# Recognizing the helical face of a bacterial copper-binding protein

A surface built from helices poses a mixed chemical problem. On this target, a bacterial four-helix bundle copper-binding protein, the site intersperses alanine, leucine, isoleucine and methionine with polar and charged side chains. A partner must cover the nonpolar patches while compensating any polar group that it separates from water. The partner here is a 67-residue minibinder that approaches with its N-terminal loop and its first and third helices.

Target sequence: MMNAKLQSCIQACSNCAIVCQTCAAACLGEDDVKMMARCIKLDMDCADICQLAANFMARDSEYAADICRLCAQICRACGEECKKHEADHCQRCAEACMACAEECERMAG

Starting binder sequence: GKGEEDYTDEEIRELRRQHLARVERKLAELSSGRMKRMARSRRMKREVAELKARYSGQKAQMEAMLA

Co-folded model of the target and the binder:
């Protein structure tokens, strides 16, 4: 079963997973990588949970709302951390994370 | 914040290894026979190719830094 709200959340999570993975790679390549370490760890957590959330929603898991609740928490943490960094990839990641968190919060209830 | 100076060079190398492993898994998925069967349309084939290019770039970046 796929409705517009569910499809929108799946798309936001799928996009966020890609954006966070890309942001982690960019951060790992920066000269001052140690200052990016928390951002990198949150990017990796966020990418993993967003992919899991999209998968749970796509197969209509009875636990999709629970996963979305955790996904929203991680996305907000990742977005808040990425906002602290002026790099374009961090700002784009923050935007994707906040959009995804909002979608996931609606799905969780 | 304050924790940036707590990370050792070896810990950063481990984060790079973890990222490389994730990228390699994604590339394997995108190259699988299952993905080839699922990507029937021109649009889907283009999207798969774009993702493969993105992850291949990330793989090369991490390999260079881990060398």
């Amino acid at each position: 079963m796929m409705n517009a709200k569910l499809q929108s959340c799946i798309q936001a999570c799928s996009n966020c997973a890609i954006v966070c993975q890309t942001c982690a790679a960019a951060c790992l390549g920066e000269d001052d990588v140690k200052m990016m370490a928390r951002c990198i760890k949150l990017d990796m957590d966020c990418a993993d949970i967003c992919q899991l959330a999209a998968n749970f929603m796509a197969r209509d898991s009875e636990y999709a709302a629970d996963i979305c609740r955790l996904c929203a928490q991680i996305c907000r943490a990742c977005g808040e951390e990425c906002k602290k960094h002026e790099a374009d990839h961090c700002q784009r990641c923050a935007e994707a994370c906040m959009a995804c968190a909002e979608e996931c919060e609606r799905m969780a209830g | 914040g304050k924790g940036e100076e707590d990370y050792t060079d070896e810990e950063i190398r481990e984060l790079r290894r973890q990222h490389l492993a994730r990228v390699e898994r994604k590339l394997a998925e995108l190259s699988s026979g299952r993905m080839k069967r699922m990507a029937r349309s021109r649009r889907m084939k283009r999207e798969v190719a774009e993702l493969k290019a993105r992850y291949s770039g990330q793989k090369a970046q991490m390999e260079a830094m881990l060398a």

All structures and outcomes described here are computed predictions, plausible but unverified by measurement.

## The N-terminal loop and the binding helices

The first variant has proline in place of Glu4, a binder loop residue that lies against target Lys34 and Met35. Judged against the starting design, its predicted hold on the target is far firmer. Pro4 keeps only the Met35 contact, and binder Tyr7 settles against Lys34 while losing its hydrogen bond to target Lys41. Binder His19 gains contact with target Ala24, and binder Arg22 a hydrogen bond to target Gln21. Proline restricts the backbone and may hold the loop in a suitable shape. It is carried forward.

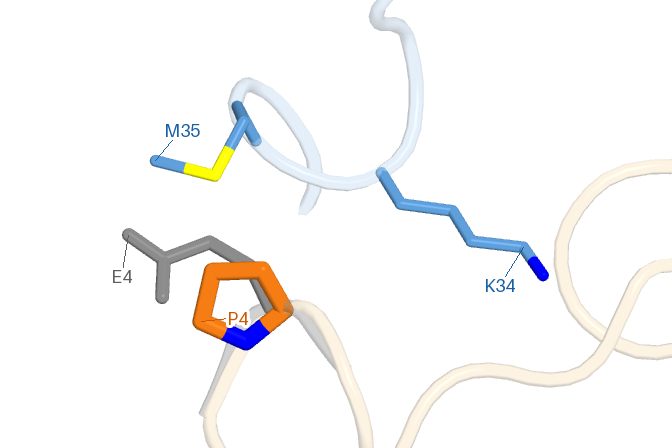
Proline in place of Glu4 beside target Lys34 and Met35, with the old side chain gray, the new one orange and target residues blue. Here and below, any dashes link polar atoms that lie close in one sampled model; the text counts only contacts that most of the models share.

Next comes glycine in place of Leu15, a helix 1 residue that grazes target Leu28, Ile40, Lys41 and Met44. This binder is predicted to bind far less well than the best design so far, and no reliable bound arrangement emerges. Glycine probably both leaves a nonpolar gap and destabilizes the helix.

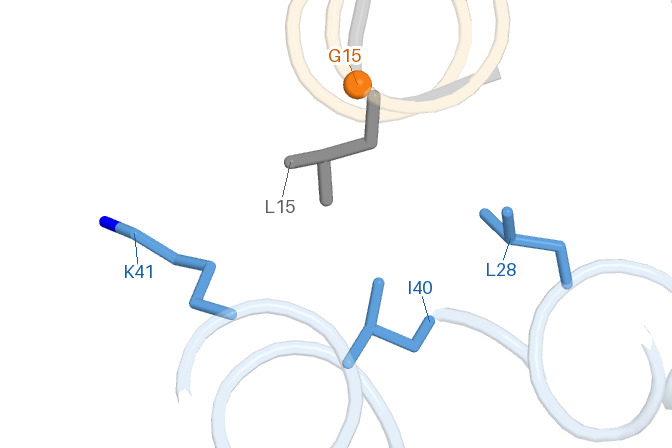
Glycine in place of Leu15, laid onto the earlier design's pose, with target Leu28, Ile40 and Lys41.

One variant combines methionine in place of Arg22, aspartate in place of Tyr55 and glutamate in place of Met62. Arg22 packs against and hydrogen-bonds to target Gln21 and Met44, and forms a salt bridge with Asp48. On helix 3, Tyr55 covers target Gln21 and Met62 covers Leu28. The predicted verdict: far worse. The binder's position becomes uncertain. Carboxylates may be costly at these packing positions, but no single replacement can be blamed.

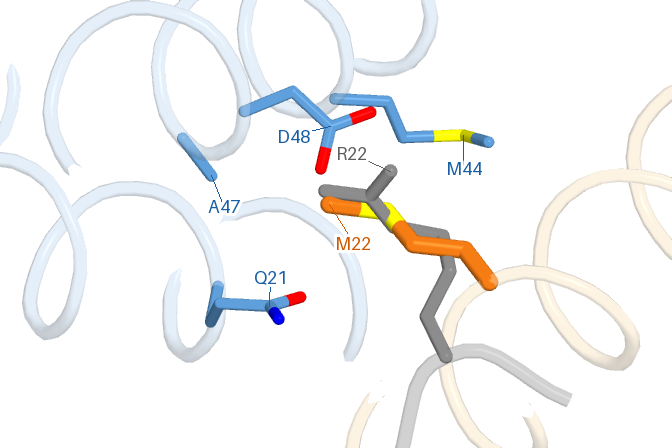
Methionine in place of Arg22, with target Gln21, Met44, Ala47 and Asp48.

Serine in place of Gly1 alters the binder's N-terminus, which has no lasting contact with the target. Relative to the best design so far, the modelled hold is neither firmer nor looser. Serine finds no partner either, which probably explains the result, and Gly1 stays.

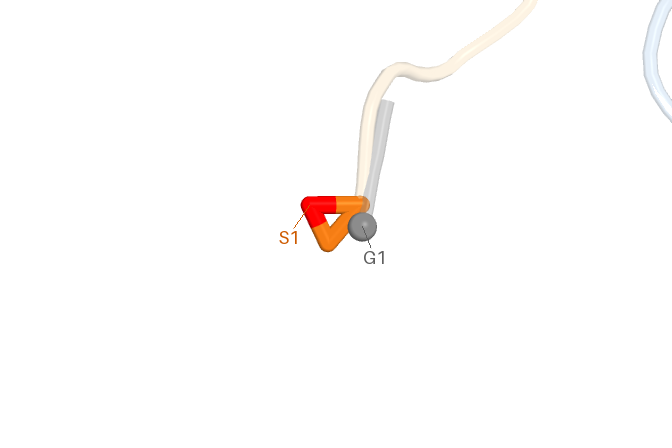
Serine in place of Gly1, with no target residue near enough to draw.

Another variant has glutamine in place of both Thr8 and Asp9, with methionine in place of Arg22. Thr8 brushes target Lys34, Asp9 forms a salt bridge with it, and Arg22 engages target Gln21, Met44 and Asp48. This binder is expected to fall far short of the best design so far, and it cannot be placed with confidence. Lost charge pairing or a disturbed start to helix 1 could contribute, though neither salt bridge is shown to be necessary.

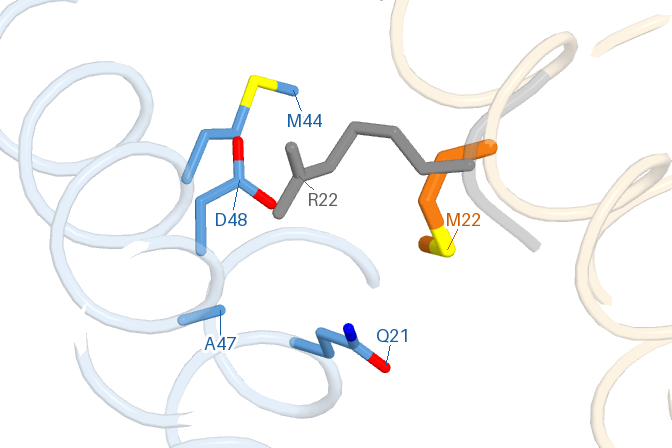
Methionine in place of Arg22, near target Gln21, Met44, Ala47 and Asp48.

## The later turns of helix 1

Valine in place of Glu29 removes a binder charge that has no steady partner on the target. The computed call is no real difference. Valine also stays clear of the target. Binder His19 gains a hydrogen bond to target Gln21 and binder Lys26 packs against that same residue, apparently to little effect. The replacement is not kept.

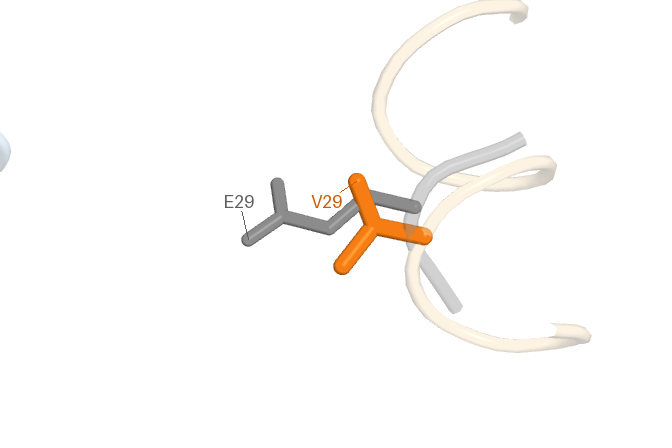
Valine in place of Glu29, with no target residue close enough to show.

Leucine in place of Val23 enlarges a binder side chain that just reaches target Gln21. Judged against the best design so far, the predicted hold is looser. Leucine touches Gln21 just as lightly, and binder Met62 gains contact with target Ala25. These contacts do not explain the loss, and Val23 stays.

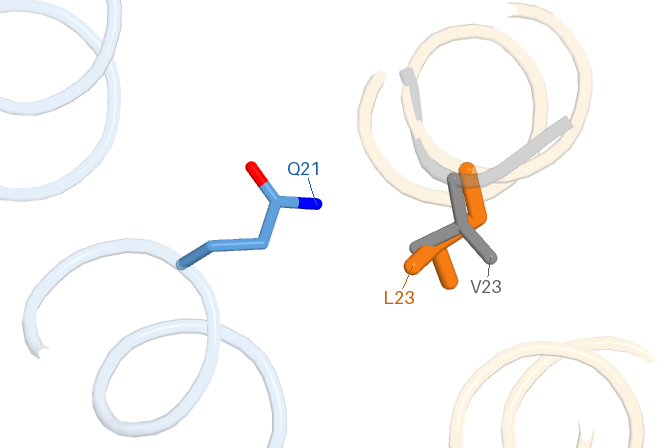
Leucine in place of Val23, beside target Gln21.

## Helix 3 along the target surface

Leucine in place of Arg54 changes a binder residue that rests on target Ile18 and hydrogen-bonds to Thr22. This binder is predicted to outperform the best design so far. Leu54 only skims those residues. Elsewhere, binder His19 gains a hydrogen bond to target Gln21, binder Met62 meets target Ala25, and binder Tyr55 loses its packing on Gln21. A neutral, helix-favoring side chain may be cheaper to desolvate beside Ile18 than a charged one. Leu54 is carried forward with Pro4.

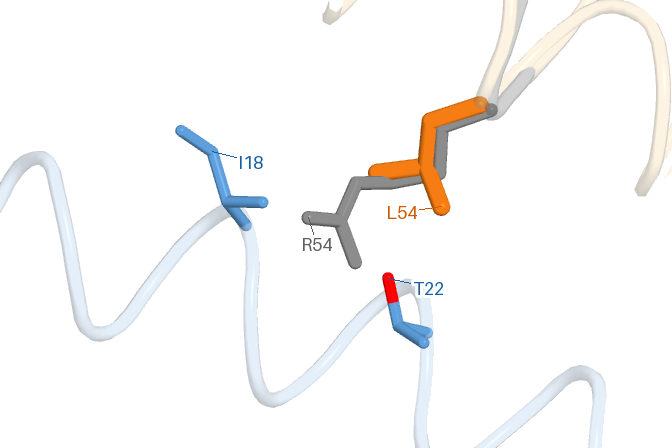
Leucine in place of Arg54, with target Ile18 and Thr22.

Near the binder's C-terminus, leucine in place of Met65 introduces branching where methionine lies over target Leu28 and Gly29. The predicted verdict: about the same. Leucine touches both more lightly, suggesting that close packing at this edge contributes little. Met65 remains.

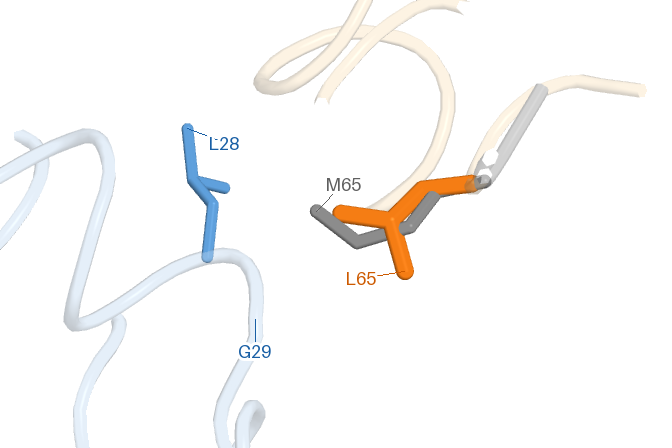
Leucine in place of Met65, with target Leu28 and Gly29.

## The N-terminus and the polar side chains of helix 1

Serine in place of Gly1 now appears alongside Leu54, with the terminal glycine still free of steady target contact. Against the best design so far, the computed hold is essentially unchanged. Serine again appears to lie outside the interface, and this variant is set aside.

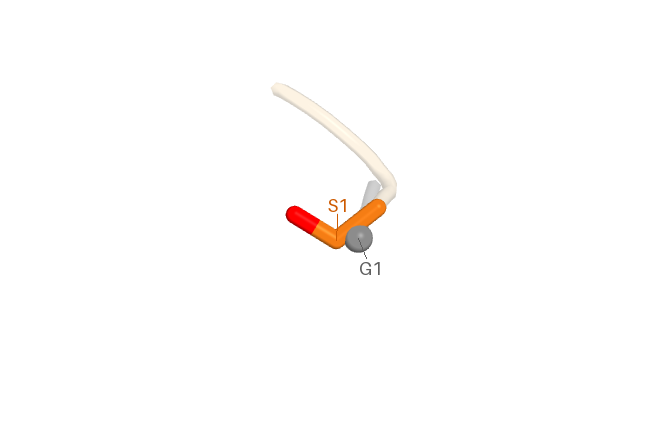
Serine in place of Gly1, with no target residue within drawing range.

The next variant joins serine in place of Gly1 with aspartate in place of Glu11 and isoleucine in place of Arg22. Of the old residues, only Arg22 engages the target, at Gln21, Met44 and Asp48. This binder is predicted to bind better than the best design so far. Ser1 and Asp11 make no lasting contact, while Ile22 lightly touches Gln21 and Met44. Binder Lys26 and Tyr55 now pack against Gln21, and Lys26 gives up its hydrogen bond to target Gln51. Improved packing around Gln21 may outweigh the lost salt bridge, although the contributions of Ile22 and Asp11 are not separated. All three replacements are carried forward.

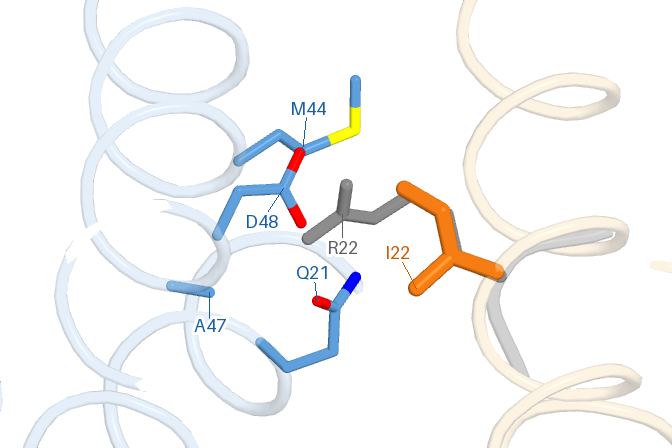
Isoleucine in place of Arg22, with target Gln21, Met44, Ala47 and Asp48.

Glutamate in place of Asp9 lengthens the binder side chain that pairs with target Lys34. The modelled call is no appreciable difference. The salt bridge persists, presumably because the flexible lysine accommodates either length. Asp9 is retained.

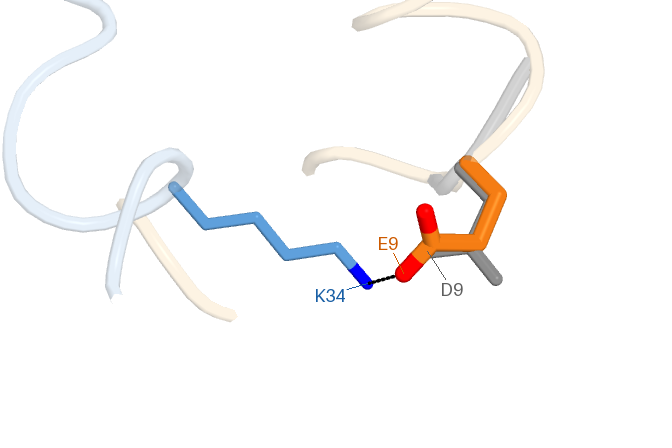
Glutamate in place of Asp9, beside target Lys34.

## The polar side chains of helix 3

Arginine in place of Tyr55 puts a flexible cation where the binder's aromatic ring lies against target Gln21. Compared with the best design so far, the predicted hold is far looser, and no dependable bound structure results. The flat ring may be needed to cover Gln21 or to support the binder's own helices, and a charged side chain may do either job poorly.

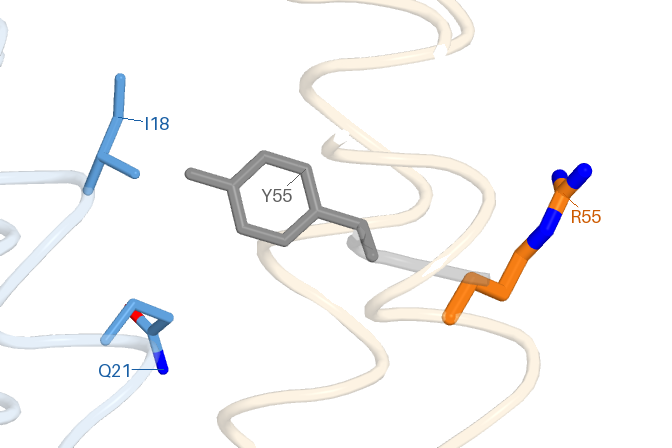
Arginine in place of Tyr55, laid onto the earlier design's pose, with target Ile18 and Gln21.

Glycine in place of Gln61 removes a binder side chain that hydrogen-bonds to the backbone of target Ala25. This binder is expected to match the best design so far. Gly61 has no steady contact, but binder His19 acquires a hydrogen bond to the Ala25 backbone, which may compensate. Gln61 stays.

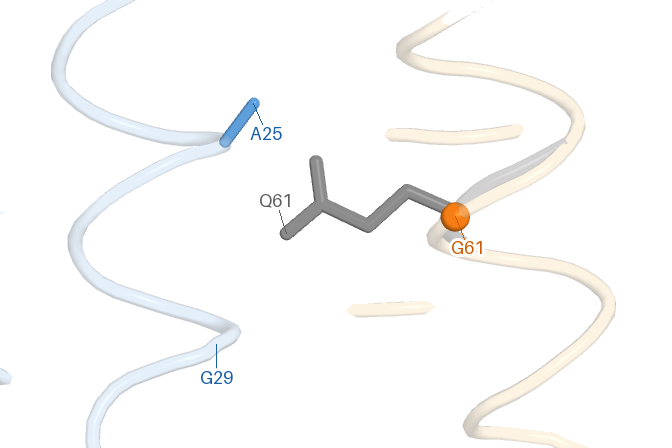
Glycine in place of Gln61, with target Ala25 and Gly29.

## The loop contact and the center of the interface

Isoleucine in place of Pro4 comes with lysine in place of Tyr7 and valine in place of Met62. Pro4 touches target Met35. Tyr7 lies against target Lys34, Ala37 and Lys41 and hydrogen-bonds to Lys34 through its own backbone, while Met62 covers target Ala25 and Leu28. The predicted verdict: much worse. With no trustworthy placement, the cause is uncertain. A more mobile loop, a lysine among target lysines and the shorter reach of valine are all candidates.

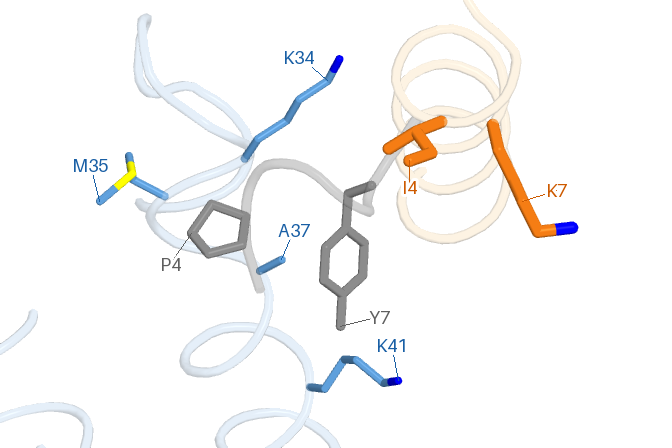
Lysine in place of Tyr7 and isoleucine in place of Pro4, laid onto the earlier design's pose, with target Lys34, Met35, Ala37 and Lys41.

Another variant has tyrosine in place of both His19 and Gln58, and tryptophan in place of Met62. His19 hydrogen-bonds to target Gln21 and nestles against Ala24, Ala25 and Leu28. Gln58 bonds to target Thr22 and rests on Ala25, and Met62 spans Ala25 and Leu28. Judged against the best design so far, the computed hold is far looser, with no well-defined complex. Three larger aromatic side chains may together crowd the closely apposed helices.

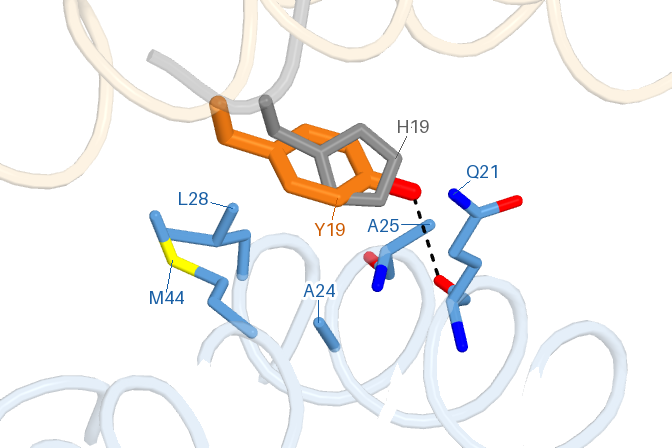
Tyrosine in place of His19, with target Gln21, Ala24, Ala25, Leu28 and Met44.

Histidine in place of both Tyr7 and Lys26 is combined with tryptophan in place of Ile22. Tyr7 spans target Lys34, Ala37 and Lys41, Lys26 lies against target Gln21, and Ile22 grazes Gln21 and Met44. This binder is predicted to underperform the best design so far by a wide margin. His7 keeps its packing on Lys34 and Ala37 but loses Lys41 and the backbone hydrogen bond, and His26 has no steady contact. Trp22 packs against target Gln21 and Ala47 and hydrogen-bonds to Asp48, while binder Leu15 gains packing on Ala37 and Lys41. The losses may outweigh these gains, or tryptophan's bulk may itself carry a cost.

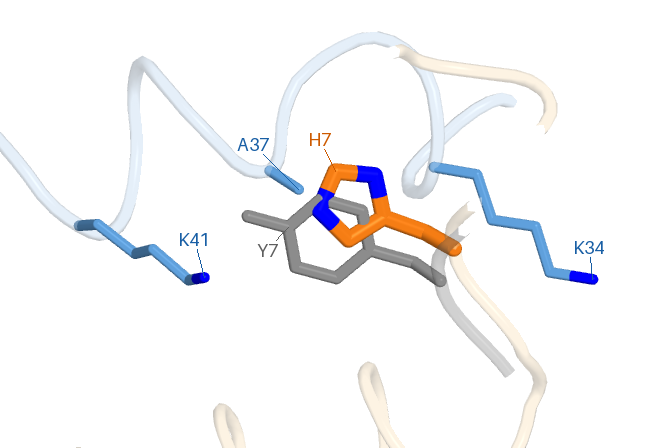
Histidine in place of Tyr7, with target Lys34, Ala37 and Lys41.

Tyrosine in place of Arg16 accompanies lysine in place of Leu51 and arginine in place of Gln58. Arg16 lies against target Leu28 and hydrogen-bonds to its backbone, Leu51 covers target Ile18, and Gln58 engages target Thr22 and Ala25. The computed call is far worse. Tyr16 and Arg58 preserve their predecessors' contacts, but Lys51 leaves Ile18. Binder His19 loses its hydrogen bonding to target Gln21, and binder Tyr7 its packing on target Lys41, although binder Leu15 now meets target Ala37, Ile40 and Lys41. Uncovering Ile18 or shifting the helices could be responsible, but the replacements cannot be judged separately.

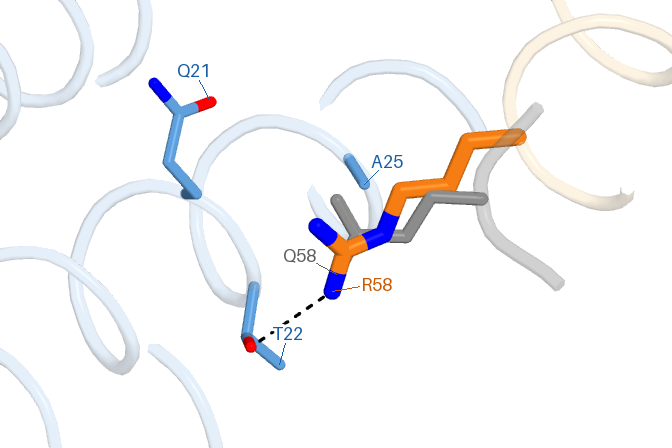
Arginine in place of Gln58, with target Gln21, Thr22 and Ala25.

## The interface as a whole

The best design overall carries Ser1, Pro4, Asp11, Ile22 and Leu54. It is predicted to bind far better than the starting design, with a confidently modelled interface.

Final binder sequence: SKGPEDYTDEDIRELRRQHLAIVERKLAELSSGRMKRMARSRRMKREVAELKALYSGQKAQMEAMLA

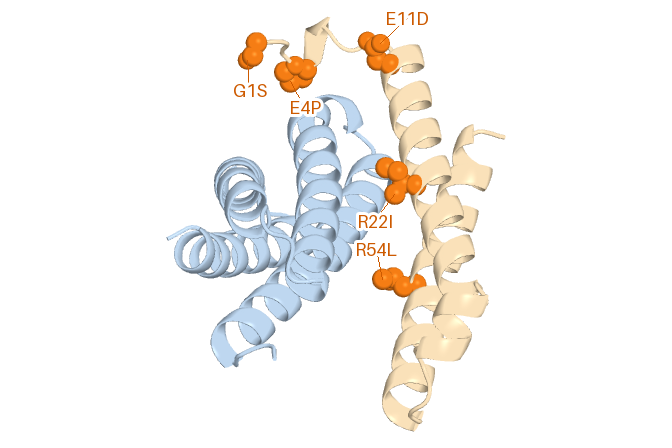
The whole final complex, with the target pale blue, the binder pale orange and side chains that differ from the start as orange spheres.

The predictions favor a binder loop with proline at position 4 against target Met35 and tyrosine at 7 across target Lys34, Ala37 and Lys41, followed by either acidic residue at 9 to pair with Lys34. On helix 1 they favor leucine at 15 and valine over leucine at 23. The preferred design also sets Arg16 against target Leu28 and the compact His19 against target Gln21, and needs no salt bridge from position 22. On helix 3 the predictions favor leucines at 51 and 54 near target Ile18, tyrosine at 55 over Gln21, glutamine at 58 bonding to target Thr22, and flexible methionine at 62 over target Ala25 and Leu28. The evidence for positions 7, 16, 19, 22, 51, 58 and 62 comes only from combined replacements and is less certain.

Binder positions 1, 29, 61 and 65 tolerate the replacements tried. The predictions argue against glycine at 15, a charge at 55 and, more tentatively, charges at 7, 51 or 62 or several bulky rings at the center, where this target appears to want a close fit from side chains of moderate size.